# Fitting a helical minibinder to ribosomal protein bS20

A helical surface crowded with lysine and arginine is an awkward thing to grip. Its long, flexible side chains end in positive charges that are comfortable in water, and its nonpolar patches are small. A binder has to make up for the water it displaces with whatever this mixed surface offers.

The target here is small ribosomal subunit protein bS20 from Magnetococcus marinus: MANHKSALKRIRQSAKRTVANRIDKARMRTFAKKVLAAVEAGDVELAQQTLRDATSVISRTAQRGVIHTNQASRRIARLNSHVKKLAVAAAS

The starting design is a 93-residue minibinder: SEEDEEDDENMTPEDFRAEALEFVELARQLIDLAEAAAPYAPDPAERYRKVAEMRALLAEIERSLAENPDAGLDGRTQAINLAEQIMKLVPND

Predicted complex (target, then binder):
């Protein structure tokens, strides 16, 4: 039957927003796990590097409006706390 | 307060695998959308070729996850990156 170009377009836009949000959230979780894995391994340098990467990913996710900036700040603070505890322990 | 806190830090290998499979299914849906849109692309033959390429990549990710149920963060990263690439094939105005 005849194509419904308007309906197809609207479906594509809705799917794109849904996918983009899911991708951003999943990427945040993946990078957070990388930080925690580095902390568990006791690798201070890797933990600090992965923290920088995770901070960038989380901040961009907030910039895109997927999460509130307050949520981004809380997520970053929790990861920073884990890395800070490791760094302090390694220095003593 | 902090009601938006997911315990993302407590995700198990099973949780990561389940999410990877969700991204595989999402990527499949996006490939289907890109295929449906292909006749309207500036070069439909080229778009169908890209769709076929992405479907082959998805199949390879599926096989990897099946062979290694705990494929780790790399396998999940591949599924996420593929889904992002496919989104570029689904045009909008």
């Amino acid at each position: 039957m005849a194509n419904h170009k308007s309906a197809l377009k609207r479906i594509r836009q809705s799917a794109k927003r849904t996918v983009a949000n899911r991708i951003d959230k999943a990427r945040m979780r993946t990078f957070a796990k990388k930080v925690l894995a580095a902390v568990e391994a006791g690798d201070v340098e890797l933990a600090q590097q992965t923290l920088r990467d995770a901070t960038s990913v989380i901040s961009r996710t907030a910039q895109r409006g997927v999460i509130h900036t307050n949520q981004a700040s809380r997520r970053i603070a929790r990861l920073n706390s884990h890395v800070k505890k490791l760094a302090v322990a390694a220095a003593s | 307060s902090e009601e938006d806190e997911e315990d993302d830090e407590n995700m198990t290998p099973e949780d990561f695998r389940a999410e990877a499979l969700e991204f595989v299914e999402l990527a499949r849906q996006l490939i289907d959308l890109a295929e449906a849109a292909a006749p309207y692309a500036p070069d439909p033959a080229e778009r169908y070729r890209k769709v076929a390429e992405m479907r082959a990549l998805l199949a390879e990710i599926e096989r990897s996850l099946a062979e290694n149920p705990d494929a780790g963060l790399d396998g999940r990263t591949q599924a996420i990156n593929l889904a992002e690439q496919i989104m570029k094939l689904v045009p909008n105005d």

Every structure and binding effect described here comes from computation, and none has been measured.

In the starting model, the binder's acidic first helix meets target R29, R75 and R78, while its second and fourth helices lie along the target between K16 and K34. Each mutant is built from the best design so far, the incumbent, and compared with it.

## F to W at position 23

In this binder, F to W at position 23 is predicted to reduce binding sharply. Binder F23, in helix 2, rests against target R22, I23 and A26. With tryptophan there, the model finds no reliable way to dock the binder. The larger double ring may simply need more room than this spot allows.

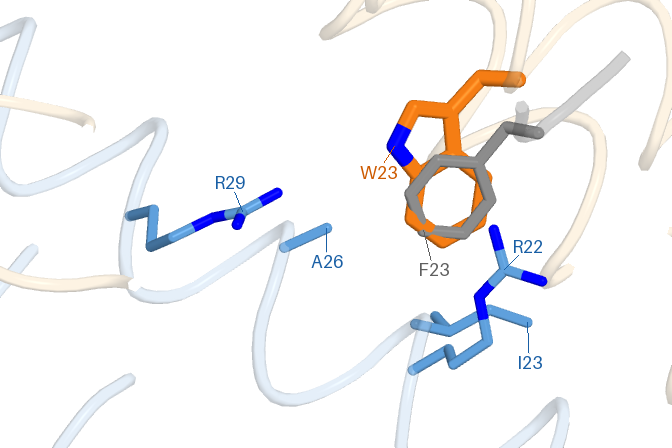
F to W at position 23, with the old side chain in gray, the new one in orange and target R22, I23, A26 and R29 in blue. Each close-up shows one of several predicted models, with close polar atoms joined by dashes; the description keeps to bonds found in a majority of the models.

## A to L at position 83

Carrying A to L at position 83, the binder is expected to bind much like the incumbent. In helix 4, A83 only grazes target I23, whereas leucine reaches target V19. Elsewhere, binder E9 loses touch with target L36, and binder I80 with target A26. The gain and losses may cancel, and alanine stays.

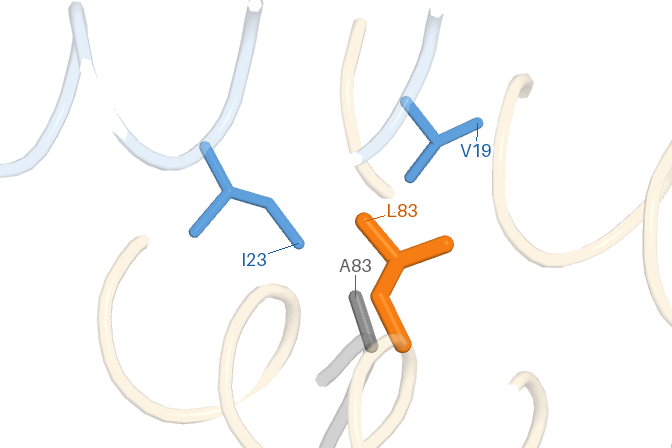
A to L at position 83, beside target V19 and I23.

## M to E at position 87

The predicted effect of M to E at position 87 on affinity is strongly detrimental. M87, in helix 4, lies against target K16 and V19, and the mutant has no dependable bound arrangement. Although an acid near lysine sounds attractive, it probably forces a charge into a largely nonpolar contact.

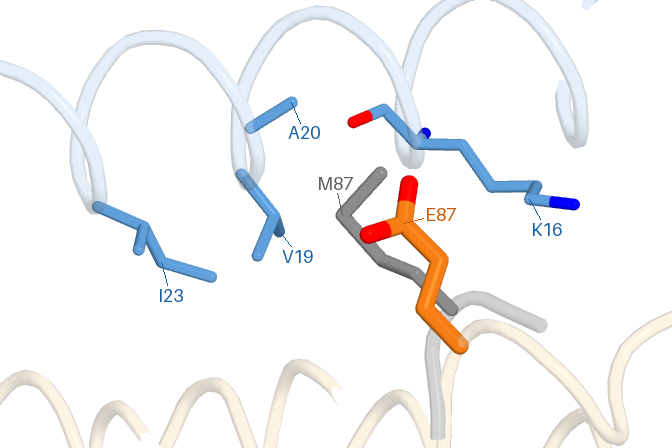
M to E at position 87, with target K16, V19, A20 and I23.

## N to D at position 81

In this binder, N to D at position 81 leaves predicted binding about the same. The hydrogen bond from this helix 4 residue to target R27 becomes a salt bridge. Binder Y40 also picks up target L8 and the binder's tail meets target R10, while binder M11 leaves target R29. Either polar partner seems to suit R27, and the mutation is not kept.

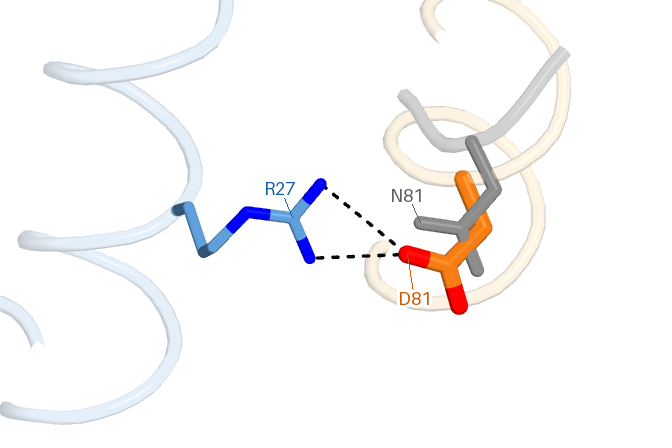
N to D at position 81, next to target R27.

## F to Y at position 23

With F to Y at position 23, the binder is predicted to bind far worse than the incumbent. Tyrosine adds only a hydroxyl to the ring that meets target R22, I23 and A26, yet no convincing complex emerges. As with tryptophan, extra size may be the trouble, perhaps compounded by the cost of burying a polar group.

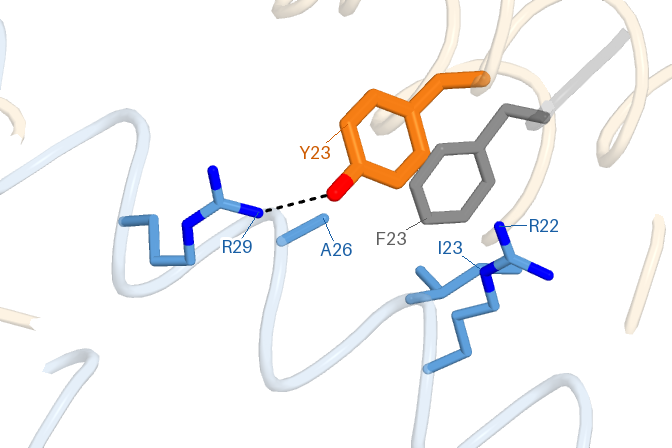
F to Y at position 23, among target R22, I23, A26 and R29.

## L to I at position 33

Little effect on affinity is expected from L to I at position 33. Leucine, in helix 2, just brushes target I11, and isoleucine makes no lasting contact with the target. There appears to be little to lose here, and the starting design remains the incumbent.

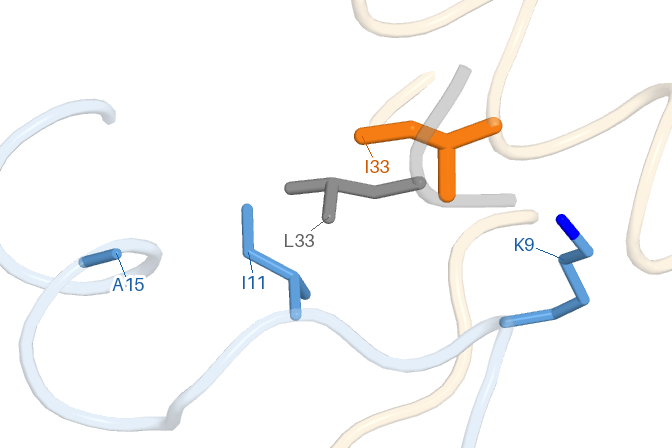
L to I at position 33, near target K9, I11 and A15.

## E to T at position 84

In this binder, E to T at position 84 reduces computed binding. E84 reaches from helix 4 to form a salt bridge with target R27, and the mutant cannot be placed with confidence. Threonine is short, neutral and less suited to helices, so both the lost charge pair and a less stable helix could contribute.

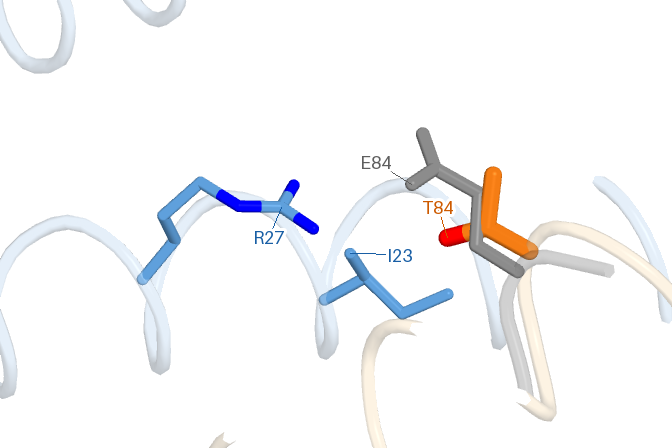
E to T at position 84, with the mutant laid onto the earlier design's pose beside target I23 and R27.

## S to E at position 1

Carrying S to E at position 1, the binder is predicted to bind worse than the incumbent. S1 sits at the binder's loose N terminus without a steady target partner, and the mutant's placement is uncertain. The contacts do not explain this result.

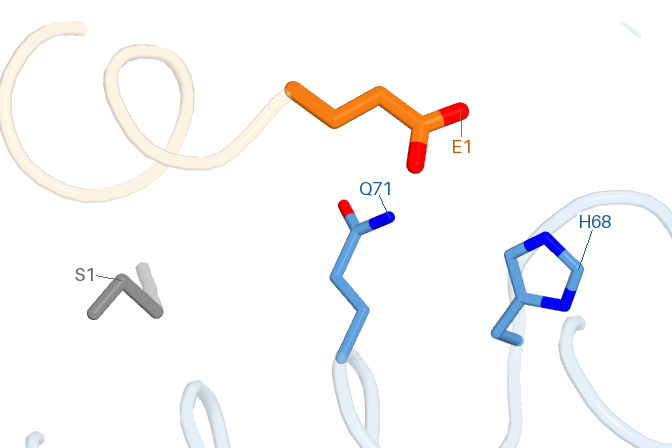
S to E at position 1, with the mutant overlaid on the earlier design's pose near target H68 and Q71.

## D to Y at position 93

The modelled effect of D to Y at position 93 on affinity is roughly neutral. The binder's terminal aspartate skims target K9 and Q13, while tyrosine settles against target R12. Other contacts appear too, including a salt bridge from binder E2 to target R74, but they bring no clear advantage. Aspartate stays.

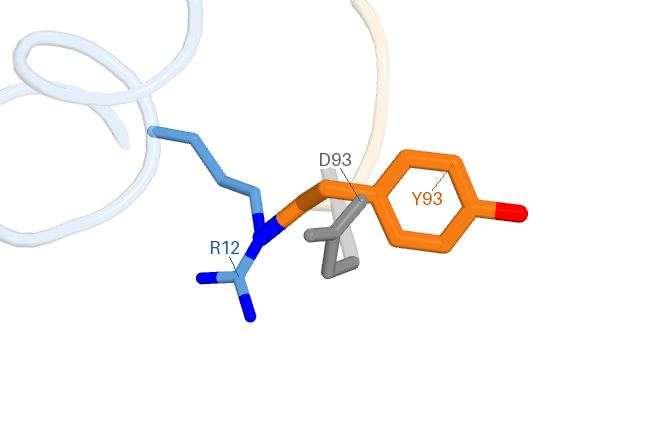
D to Y at position 93, with the old binder laid onto the new pose beside target R12.

## F to I at position 23

In this binder, F to I at position 23 is predicted to boost binding. Isoleucine touches target R22 and A26 only lightly, making less contact than the ring it replaces. Around it, however, binder E2 and D8 gain salt bridges to target R74 and R29, respectively, and binder E19 meets target A26 as binder I80 leaves it. Binder R76 also no longer sits close to the like charge of target R29.

Given the results for tryptophan and tyrosine, a reasonable inference is that a smaller side chain lets the surrounding interface settle. This mutant becomes the incumbent.

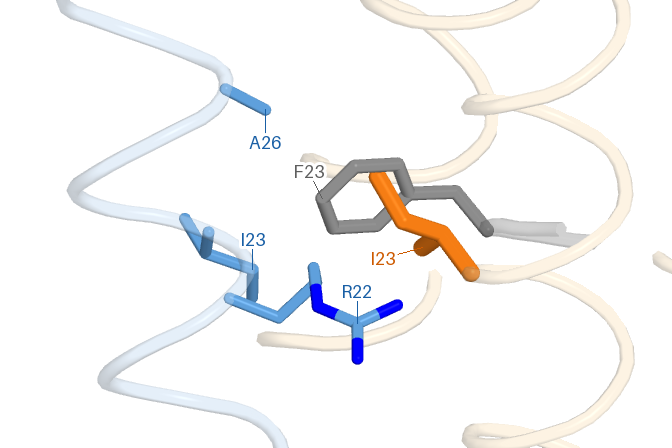
F to I at position 23, facing target R22, I23 and A26.

## F to I at position 16

With F to I at position 16, the binder is expected to bind worse than the incumbent. Both side chains contact target K33 from helix 2, but the surroundings shift. Binder M11 loses target R29, binder L33 loses target I11, and binder R76 gives up its hydrogen bond to the backbone of target A26. New packing elsewhere apparently fails to compensate.

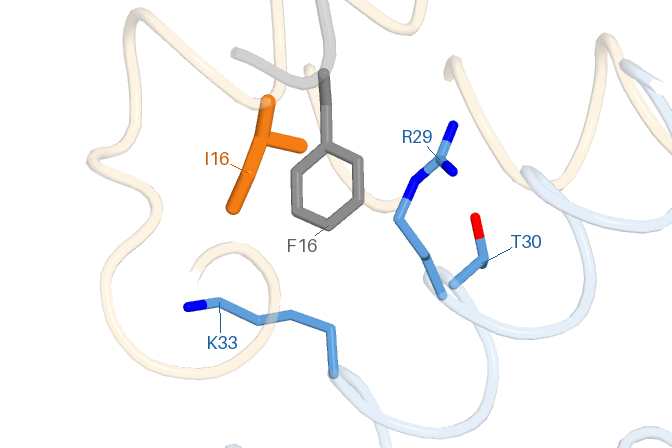
F to I at position 16, alongside target R29, T30 and K33.

## N to Q at position 92

The computed effect of N to Q at position 92 on affinity is severely detrimental. N92, in the binder's tail, hydrogen-bonds to target K16 in the incumbent. Glutamine carries the same amide one carbon farther out, and no trustworthy docking results. Reach may matter, although it hardly explains so large a drop.

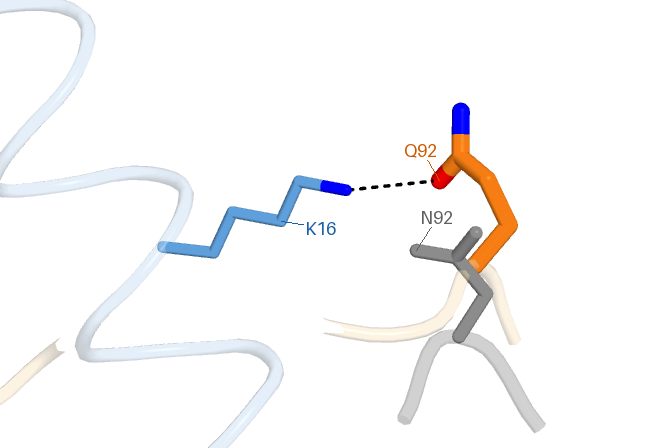
N to Q at position 92, next to target K16.

## N to G at position 92

In this binder, N to G at position 92 weakens predicted binding. Glycine retains a hydrogen bond to target K16 through the backbone, but has no side-chain amide. Packing also shifts, with binder L30 and L33 losing target A15 and I11 while other contacts form. Together with the glutamine result, this suggests that asparagine's particular geometry suits the tail.

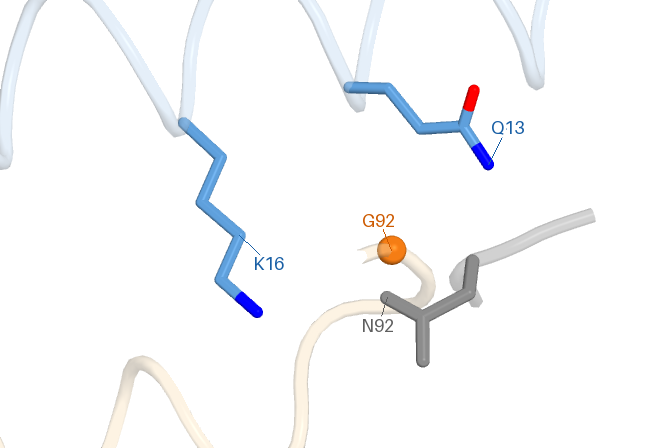
N to G at position 92, with target Q13 and K16.

## D to S at position 93

Carrying D to S at position 93, the binder is modelled as binding worse than the incumbent. The backbone hydrogen bond with target R12 survives. Despite some new packing, binder L30 and L33 again lose target A15 and I11, and binder E2 loses its salt bridge to target R74. Removing a negative charge may contribute, but tyrosine is tolerated in the starting design, so charge alone is an incomplete explanation.

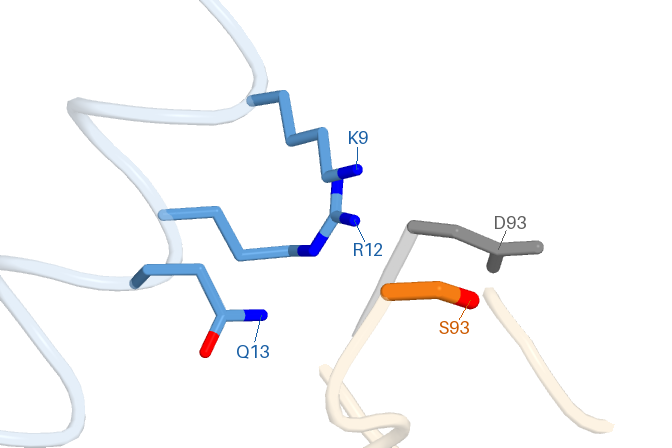
D to S at position 93, near target K9, R12 and Q13.

## A to E at position 34

The predicted effect of A to E at position 34 on affinity is strongly beneficial. Alanine, in helix 2, has no steady target partner, whereas glutamate forms a salt bridge with target R12. Nearby, binder A37 now lies against target L8 and R12, and farther along, binder I23 meets the target's own I23.

Binder R76 loses its contacts with target A26 and T30, but the new charge pair seems to outweigh that by anchoring the far end of helix 2. This mutant, which also carries I23, becomes the incumbent.

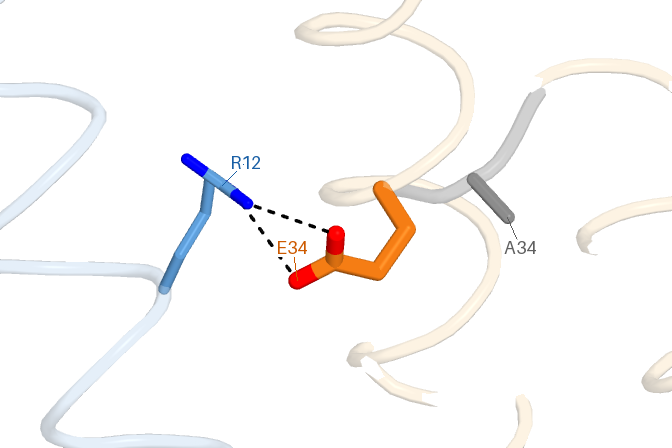
A to E at position 34, beside target R12.

## D to K at position 8

In this binder, D to K at position 8 is predicted to cut binding drastically. D8, in helix 1, forms salt bridges with target R29 and R75. The mutant has no well-defined bound position, plausibly because lysine puts a positive charge between those arginines and turns attraction into repulsion.

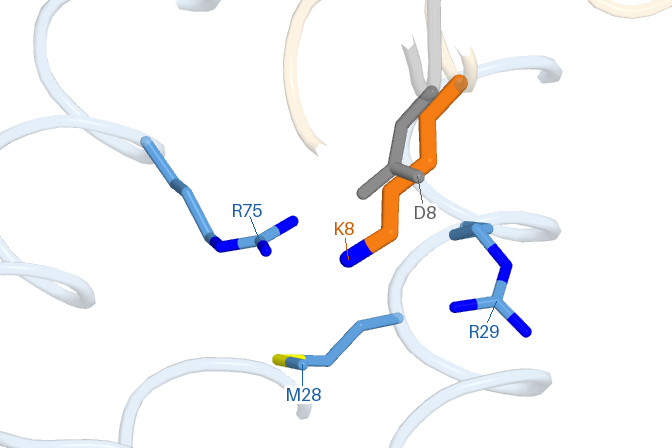
D to K at position 8, with target M28, R29 and R75.

## M to L at position 87

With M to L at position 87, the binder is expected to bind about as well as the incumbent. Leucine keeps methionine's contacts with target V19, A20 and I23 but loses K16, while binder E6 gains contact with target R78. Set beside the glutamate mutant, this suggests that nonpolar character matters more here than exact shape. Methionine stays.

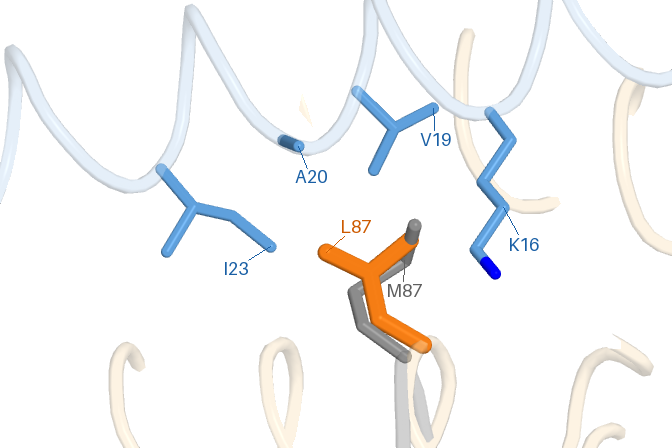
M to L at position 87, facing target K16, V19, A20 and I23.

## What this target wants from a binder

The best design overall combines F to I at position 23 with A to E at position 34. It is predicted to bind far better than the starting design, and its interface is modelled with confidence.

Its sequence is: SEEDEEDDENMTPEDFRAEALEIVELARQLIDLEEAAAPYAPDPAERYRKVAEMRALLAEIERSLAENPDAGLDGRTQAINLAEQIMKLVPND

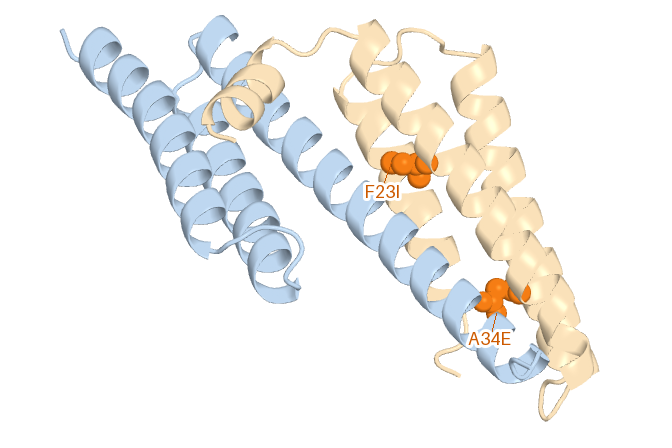
The whole final complex, with the target in pale blue, the binder in pale orange and the mutated binder side chains I23 and E34 as orange spheres.

The predictions favor acidic side chains placed within reach of particular arginines. Binder E34 pairs with target R12, binder D8 with target R29 and R75, and binder E84 with target R27. Binder E5, E19 and E22 form further salt bridges, though no mutant tests them. Placement matters more than net charge, since an added acid is neutral at binder position 81 and unfavorable at positions 1 and 87.

Between these charge pairs, the models prefer nonpolar side chains sized to their site. Methionine or leucine at binder position 87 covers target V19, A20 and I23. Isoleucine beats the aromatic rings tried at binder position 23, yet phenylalanine beats isoleucine at position 16. In the binder's tail, the predictions support keeping N92 beside target K16 and D93 beside target R12.

The mutations they disfavor are larger rings at binder position 23, an acid in the nonpolar patch, a positive charge facing the target's arginines, threonine in place of E84, glutamine or glycine in place of N92, and serine in place of D93.